The target was the fungal large ribosomal subunit protein eL22.

Target sequence: MAPKNTKAAAALKTVFKVDYSKPVADSIFDAAEFEKYLHDRIKVEGKTGQLADKVTLKRDASKLTITSTIPFSKRQIKYLTKKFIQKSVGSGFMRVVATSKDTYTLTYPNVADEEAEDAEDL

Starting minibinder sequence: SKARIARIKRYIARLERKLREAKENFELYQRITKERGAPESMQEQVKEWYEQRIASLERQIARAKEKLAEEERKLAQQ

The predicted pose of the binder on its target:
Amino acid sequence: MAPKNTKAAAALKTVFKVDYSKPVADSIFDAAEFEKYLHDRIKVEGKTGQLADKVTLKRDASKLTITSTIPFSKRQIKYLTKKFIQKSVGSGFMRVVATSKDTYTLTYPNVADEEAEDAEDL
Amino acid sequence: SKARIARIKRYIARLERKLREAKENFELYQRITKERGAPESMQEQVKEWYEQRIASLERQIARAKEKLAEEERKLAQQ
């Protein structure tokens, strides 16, 4: 069959992931609380709490999968994930890193990377 | 130049703010991880990371202050 003719159909659904496997293994990340945080704070059409059928969250032991049938900001996911981390373990200890075009990974920064970022502020 | 000196001074001020915040956050998150019963290995990671971060910021501030003094000496020679 003709997969080239399905580009428009493929644009109807997008999937993003937040990989929290490392901090969950370290017992410092509550994935259930993270899912609830995103559920309550993701904005759909400028309003929070309006996920319904438009944005679906699926949690497993290693990652949260965010599936959207509407235009959806990957940047909003990063922002909310950073805010949740700040609330739970504090800023500067854990980072949200884009590891692929659809995936953010929670990782611990190393001091050399932070030093490089500080130098760029000059 | 005067513009470069001003830029270095602003950079030092930003680093000093980051240093104060790192020290405050270190105290806060040592307390939080202890109160929440985080694993000992996790408490050690927090301590080690913040100690290394603070040392890095202190080193960067010292280098920036040395660069500032050099630029100020150059301006004084005009």

All structures and binding outcomes here were predicted by computation, not measured.

## Mutant 1: Q60F

Computationally, the binder carrying Q60F bound comparably to the starting design. On binder helix 2, Gln60 had hydrogen-bonded to the target's Asp118 and rested against it. Phenylalanine gave up that bond but lay across the target's Glu115, Asp118 and Ala119, so broader packing may have offset the polar loss. The starting design remained the current lead.

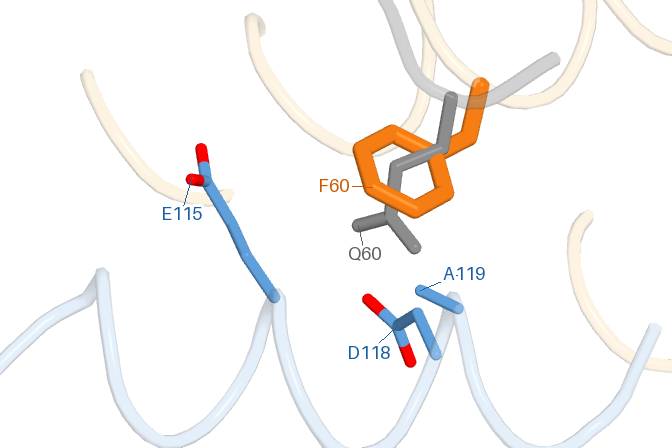
Q60F beside target Glu115, Asp118 and Ala119, with the old side chain gray, the new one orange and target residues blue. Throughout, dashed lines are the polar contacts of just the one model drawn; the discussion ignores those that don't recur across predictions.

## Mutant 2: W49M

Once W49M was introduced, the predicted interaction weakened. Trp49, on binder helix 2, had covered the target's Gly92, Phe93, Pro109, Val111 and Glu114 and hydrogen-bonded to the Pro109 backbone. The mutant could not be placed reliably, but a flexible methionine was probably a poor substitute for a broad ring. The swap was dropped.

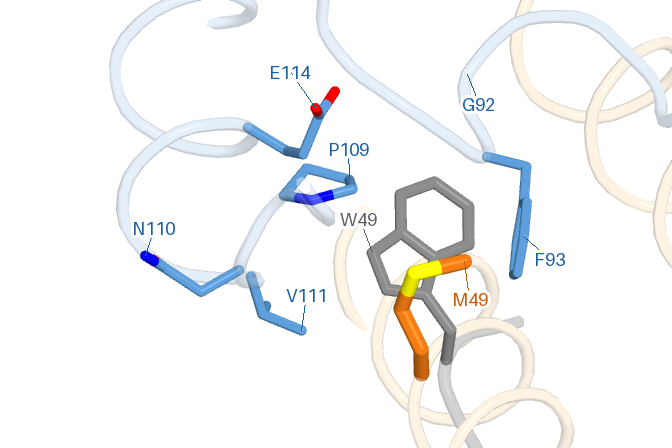
W49M among target Gly92, Phe93, Pro109, Val111 and Glu114.

## Mutant 3: I32T/R53W

With the current lead as the baseline, I32T/R53W sharply lowered predicted affinity. Ile32, on binder helix 1, had only grazed the target's Ser88, whereas Arg53, on helix 2, had packed against target Glu114 and formed a salt bridge with Asp118. Losing that charge pair may have hurt, but the mutant's geometry was uncertain and neither swap was tried alone. Neither was kept.

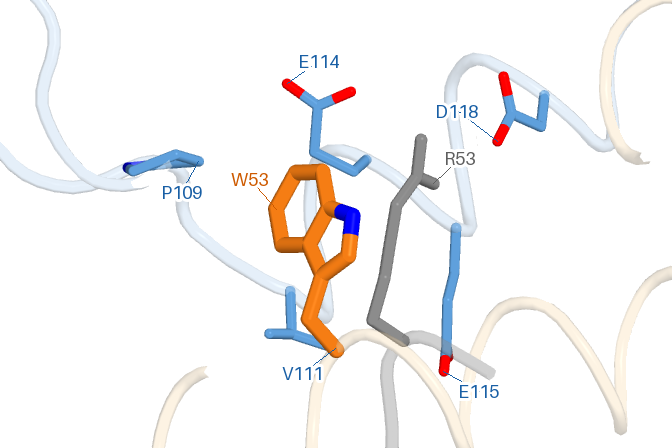
R53W near target Val111, Glu114, Glu115 and Asp118.

## Mutant 4: S56I

The S56I binder was computed to bind less favorably than the current lead. Ser56, on binder helix 2, had lightly brushed the target's Val111 and Glu115. No dependable structure emerged, though a branched, nonpolar side chain might have been awkward so near the glutamate. Serine stayed.

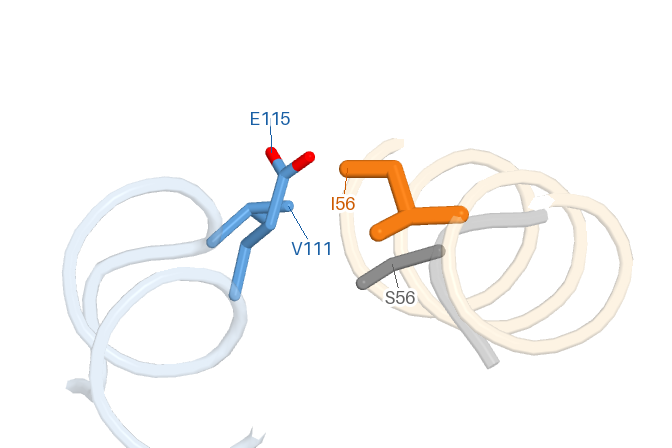
S56I beside target Val111 and Glu115.

## Mutant 5: Q60M

With Q60M in place, the modelled interaction persisted essentially unaltered. Like phenylalanine, methionine traded the hydrogen bond to target Asp118 for packing along Glu115, Asp118 and Ala119. Both results suggested that nonpolar contact could replace this bond without improving on it, and the current lead stood.

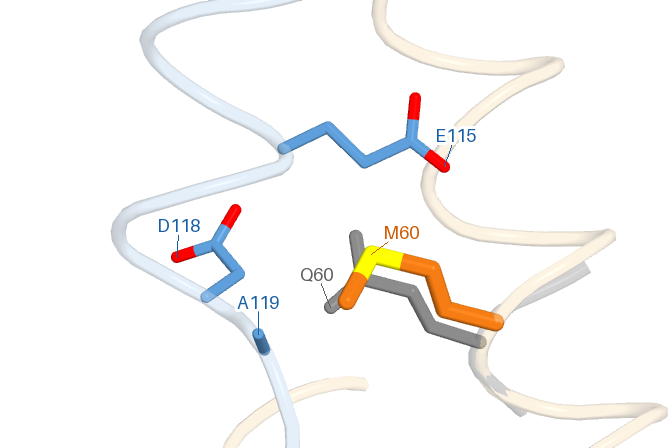
Q60M beside target Glu115, Asp118 and Ala119.

## Mutant 6: R36E/Q60W

Relative to the current lead, R36E/Q60W greatly reduced expected affinity. Arg36, on binder helix 1, had hydrogen-bonded to the backbone of target Ser88. Glutamate could not donate such a bond, while tryptophan added considerable bulk at binder position 60. Without a trustworthy model of the complex, either swap could have been responsible, and both were discarded.

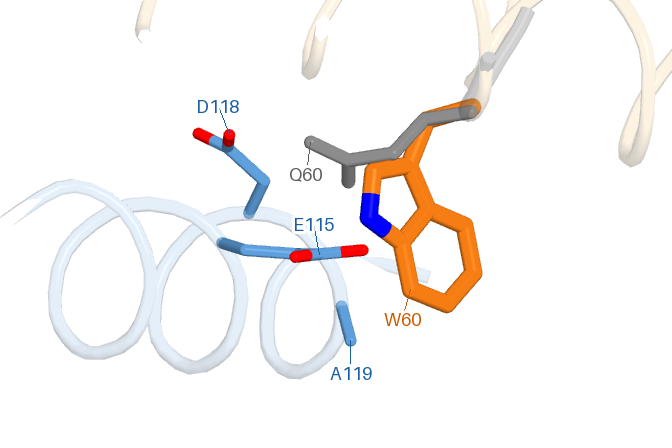
Q60W, laid onto the earlier design's pose, near target Glu115, Asp118 and Ala119.

## Mutant 7: R53M

Computationally, the R53M binder compared unfavorably with the current lead. Methionine retained much of the binder arginine's length but could not form its salt bridge to target Asp118. The new arrangement was unresolved, yet the result suggested that this acidic patch needed a polar partner. The swap was not retained.

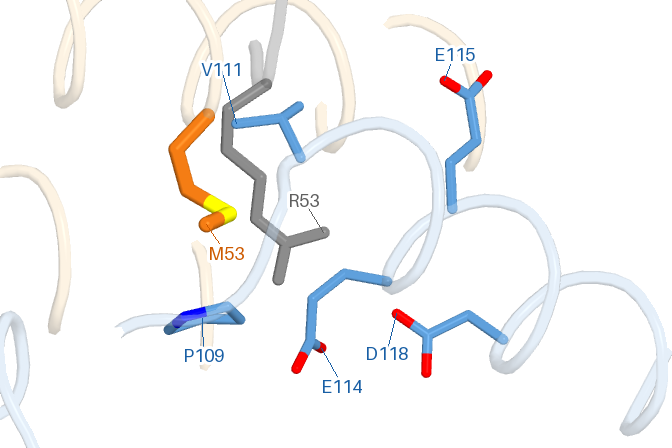
R53M near target Val111, Glu114, Glu115 and Asp118.

## Mutant 8: W49Y

Once W49Y was introduced, the predicted interaction strengthened. Tyrosine preserved the packing against target Phe93, Pro109, Val111 and Glu114. It lost the Gly92 contact and the bond to the Pro109 backbone, but gained a hydrogen bond to Glu114. Elsewhere, binder Tyr29 picked up contact with target Ser91.

Taken with the methionine result, this suggested a site suited to an aromatic ring, with a phenol fitting better than the larger indole. This mutant became the current lead.

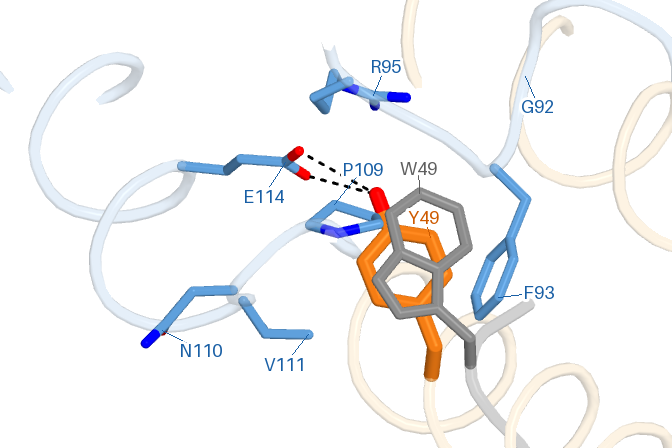
W49Y among target Gly92, Phe93, Pro109, Val111 and Glu114.

## Mutant 9: M42L/R53Y

With the new lead as the baseline, M42L/R53Y raised predicted affinity. On binder helix 2, Met42 had touched the target's Ile28, Phe93 and Tyr108; leucine kept Ile28 and Tyr108 but exchanged Phe93 for Asp26. Binder Arg53 had by now formed salt bridges with target Glu114 and Asp118, whereas tyrosine packed against both and hydrogen-bonded to Asp118. On helix 1, binder Tyr11 and Arg14 also engaged target Glu120.

A ring bearing a hydroxyl may have offered the polar partner that methionine lacked at position 53, although the gain could not be assigned to either swap alone. Both were carried forward.

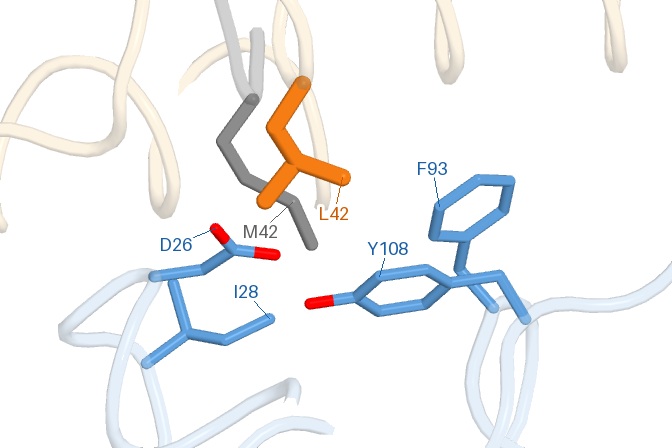
M42L among target Asp26, Ile28, Phe93 and Tyr108.

## Mutant 10: Y49W

In the calculations, the binder carrying the reversal Y49W bound far less favorably than the current lead. Tryptophan recovered contact with target Gly92 and the bond to the Pro109 backbone, but lost Glu114. Binder Tyr11 and Arg14 also shifted from target Glu120 to Asp121.

In this lead, binder Tyr49 had touched target Glu114 without hydrogen-bonding to it, so that bond alone could not explain tyrosine's advantage. Overall fit seemed a likelier reason, and tyrosine stayed.

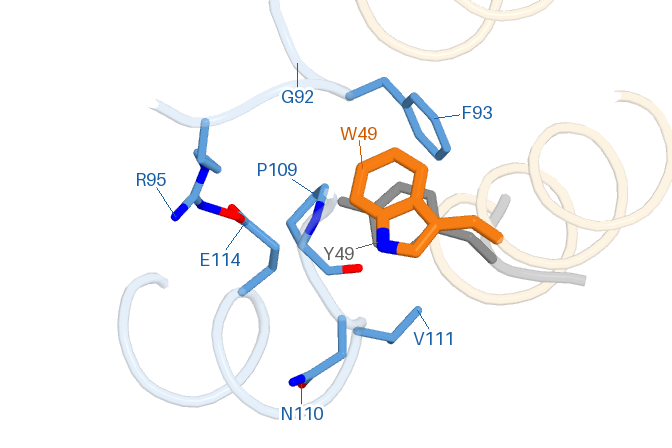
Y49W among target Gly92, Phe93, Pro109, Asn110, Val111 and Glu114.

## Mutant 11: N25Q/Q60D

After N25Q/Q60D was introduced, the modelled interaction weakened severely. Asn25, on binder helix 1, had sat against target Gly92, while binder Gln60 now only skimmed the target's Glu115, Asp118 and Ala119. The longer glutamine might have crowded the target loop, or aspartate might have repelled the nearby acids. No reliable structure distinguished these possibilities, and the pair was dropped.

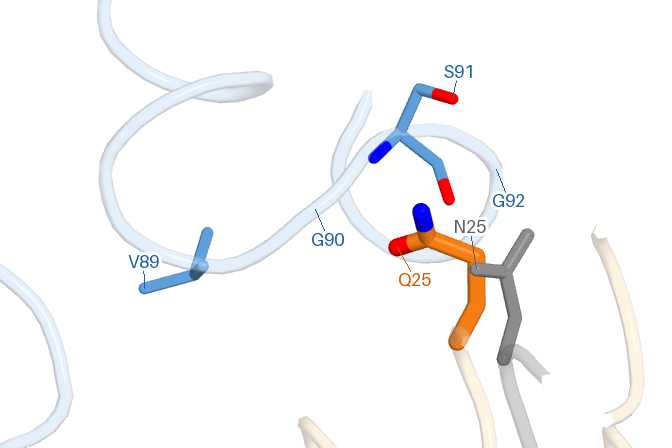
N25Q beside target Val89, Gly90, Ser91 and Gly92.

## Mutant 12: S56A

Against the current lead, S56A lowered computed affinity by a wide margin. In this background, binder Ser56 had both touched target Glu115 and hydrogen-bonded to it. The mutant's placement was uncertain, but alanine and isoleucine had each removed the hydroxyl and each fared worse, which pointed to that small polar group as useful. Serine was kept.

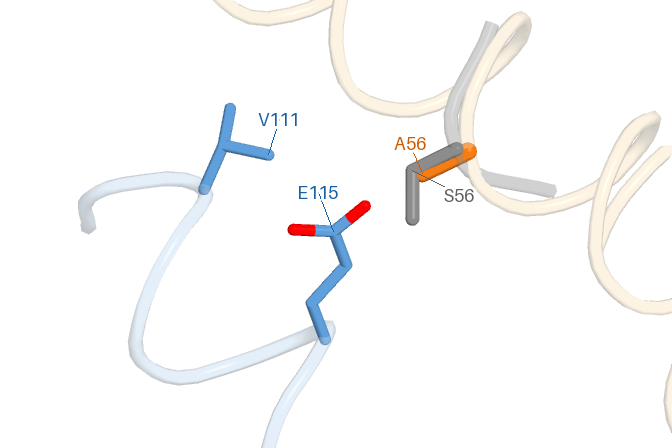
S56A beside target Val111 and Glu115.

## Mutant 13: K18E

Computationally, the K18E binder bound much more poorly than the current lead. Lys18, on binder helix 1, had lain against target Asp118 in a salt bridge, whereas glutamate found no lasting target contact. Binder Tyr11 and Arg14 also lost hold of target Glu120. Charge repulsion probably unsettled this acidic stretch, and new contacts, including a hydrogen bond from binder Tyr49 to target Arg95, did not compensate. Lysine remained.

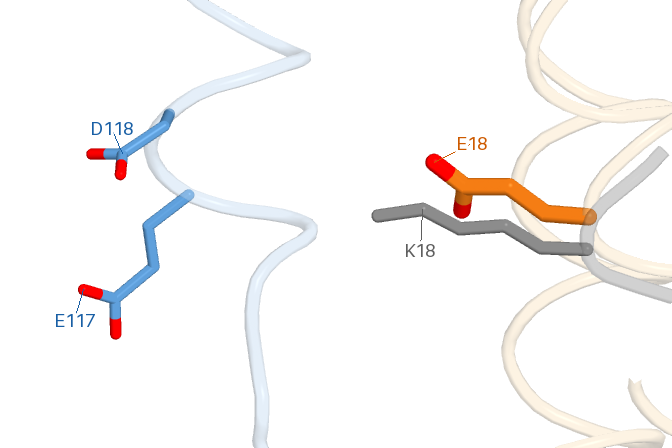
K18E near target Glu117 and Asp118.

## Mutant 14: R14Y

Once R14Y was made, the predicted interaction became far weaker. Arg14, on binder helix 1, had formed a salt bridge with Glu120 in the target's tail. The mutant yielded no convincing binding geometry, but the loss of positive charge was a plausible cause. Unlike the same substitution at position 53, this one was left behind.

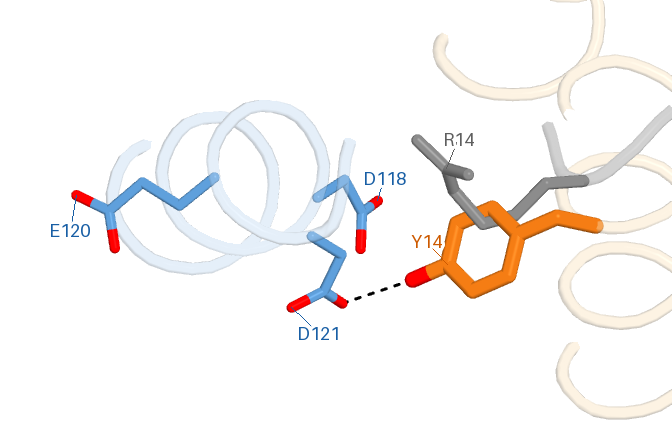
R14Y near target Asp118, Glu120 and Asp121.

## Mutant 15: Y11V/L15G

Compared with the current lead, Y11V/L15G cut expected affinity steeply. On binder helix 1, Tyr11 had hydrogen-bonded to the backbone of target Asp118 and leaned on Glu120 and Leu122, while binder Leu15 had scarcely reached that aspartate. Valine lacked tyrosine's reach and hydroxyl, and glycine could have destabilized the helix. The complex was too uncertain to separate these effects, and neither swap survived.

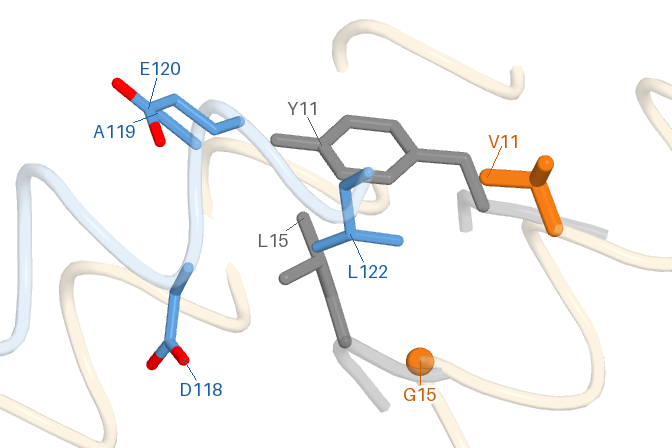
Y11V/L15G near target Asp118, Ala119, Glu120 and Leu122.

## Mutant 16: L28Y

The binder carrying L28Y was predicted to bind more favorably than the current lead. Leu28, on binder helix 1, had made only glancing contact with target Val89 and Gly90, whereas tyrosine settled against Val89. Neighboring binder Tyr29 gained hydrogen bonds to the backbone of target Gly92 and Phe93, although binder Asn25 lost its contact with that glycine. The larger ring may have helped seat the target loop, and the swap was kept.

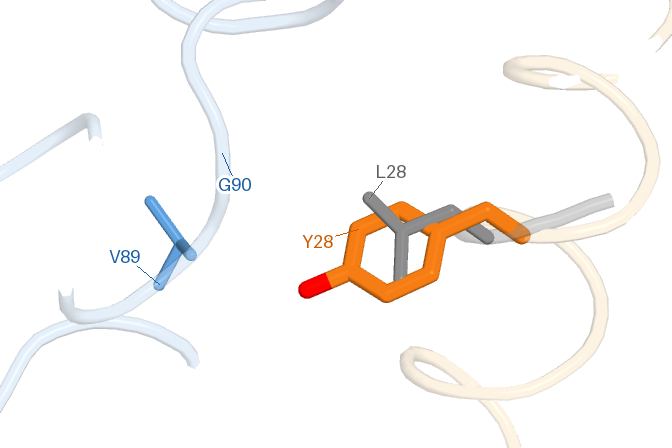
L28Y beside target Val89 and Gly90.

## What the predictions favored

The best design carried L28Y/M42L/W49Y/R53Y and was predicted to bind far better than the starting design, with a confidently modelled interface.

Final sequence: SKARIARIKRYIARLERKLREAKENFEYYQRITKERGAPESLQEQVKEYYEQYIASLERQIARAKEKLAEEERKLAQQ

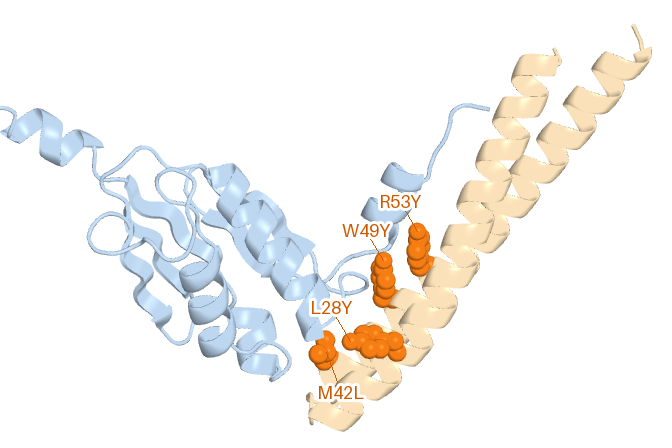
The final complex, with the target pale blue, the binder pale orange and the side chains that differed from the start as orange spheres.

Along the target's acidic end, the predictions favored positive charges and hydrogen-bond donors. Binder Arg7 and Arg14 paired with target Glu120, binder Lys18 with target Asp118, and binder Arg59 with target Glu115. The binder's Tyr11, Tyr53 and small Ser56 combined hydrogen bonding with packing in the same region.

Around the target's Val89 to Phe93 and Pro109 to Glu114, they favored tyrosines: binder Tyr28 and Tyr49 supplied packing, while Tyr29 and Tyr50 also bonded to the target backbone. Binder Leu42, whose contribution was never isolated, offered a nonpolar side chain to target Tyr108. Binder position 60 accepted glutamine, phenylalanine or methionine in the starting background.

The binder swaps to avoid were methionine or tryptophan at 49, methionine at 53, loss of the hydroxyl at 56, and loss of positive charge at 14 or 18. Every mutant that added an acidic residue was also predicted to bind far worse, although only K18E tested that change alone.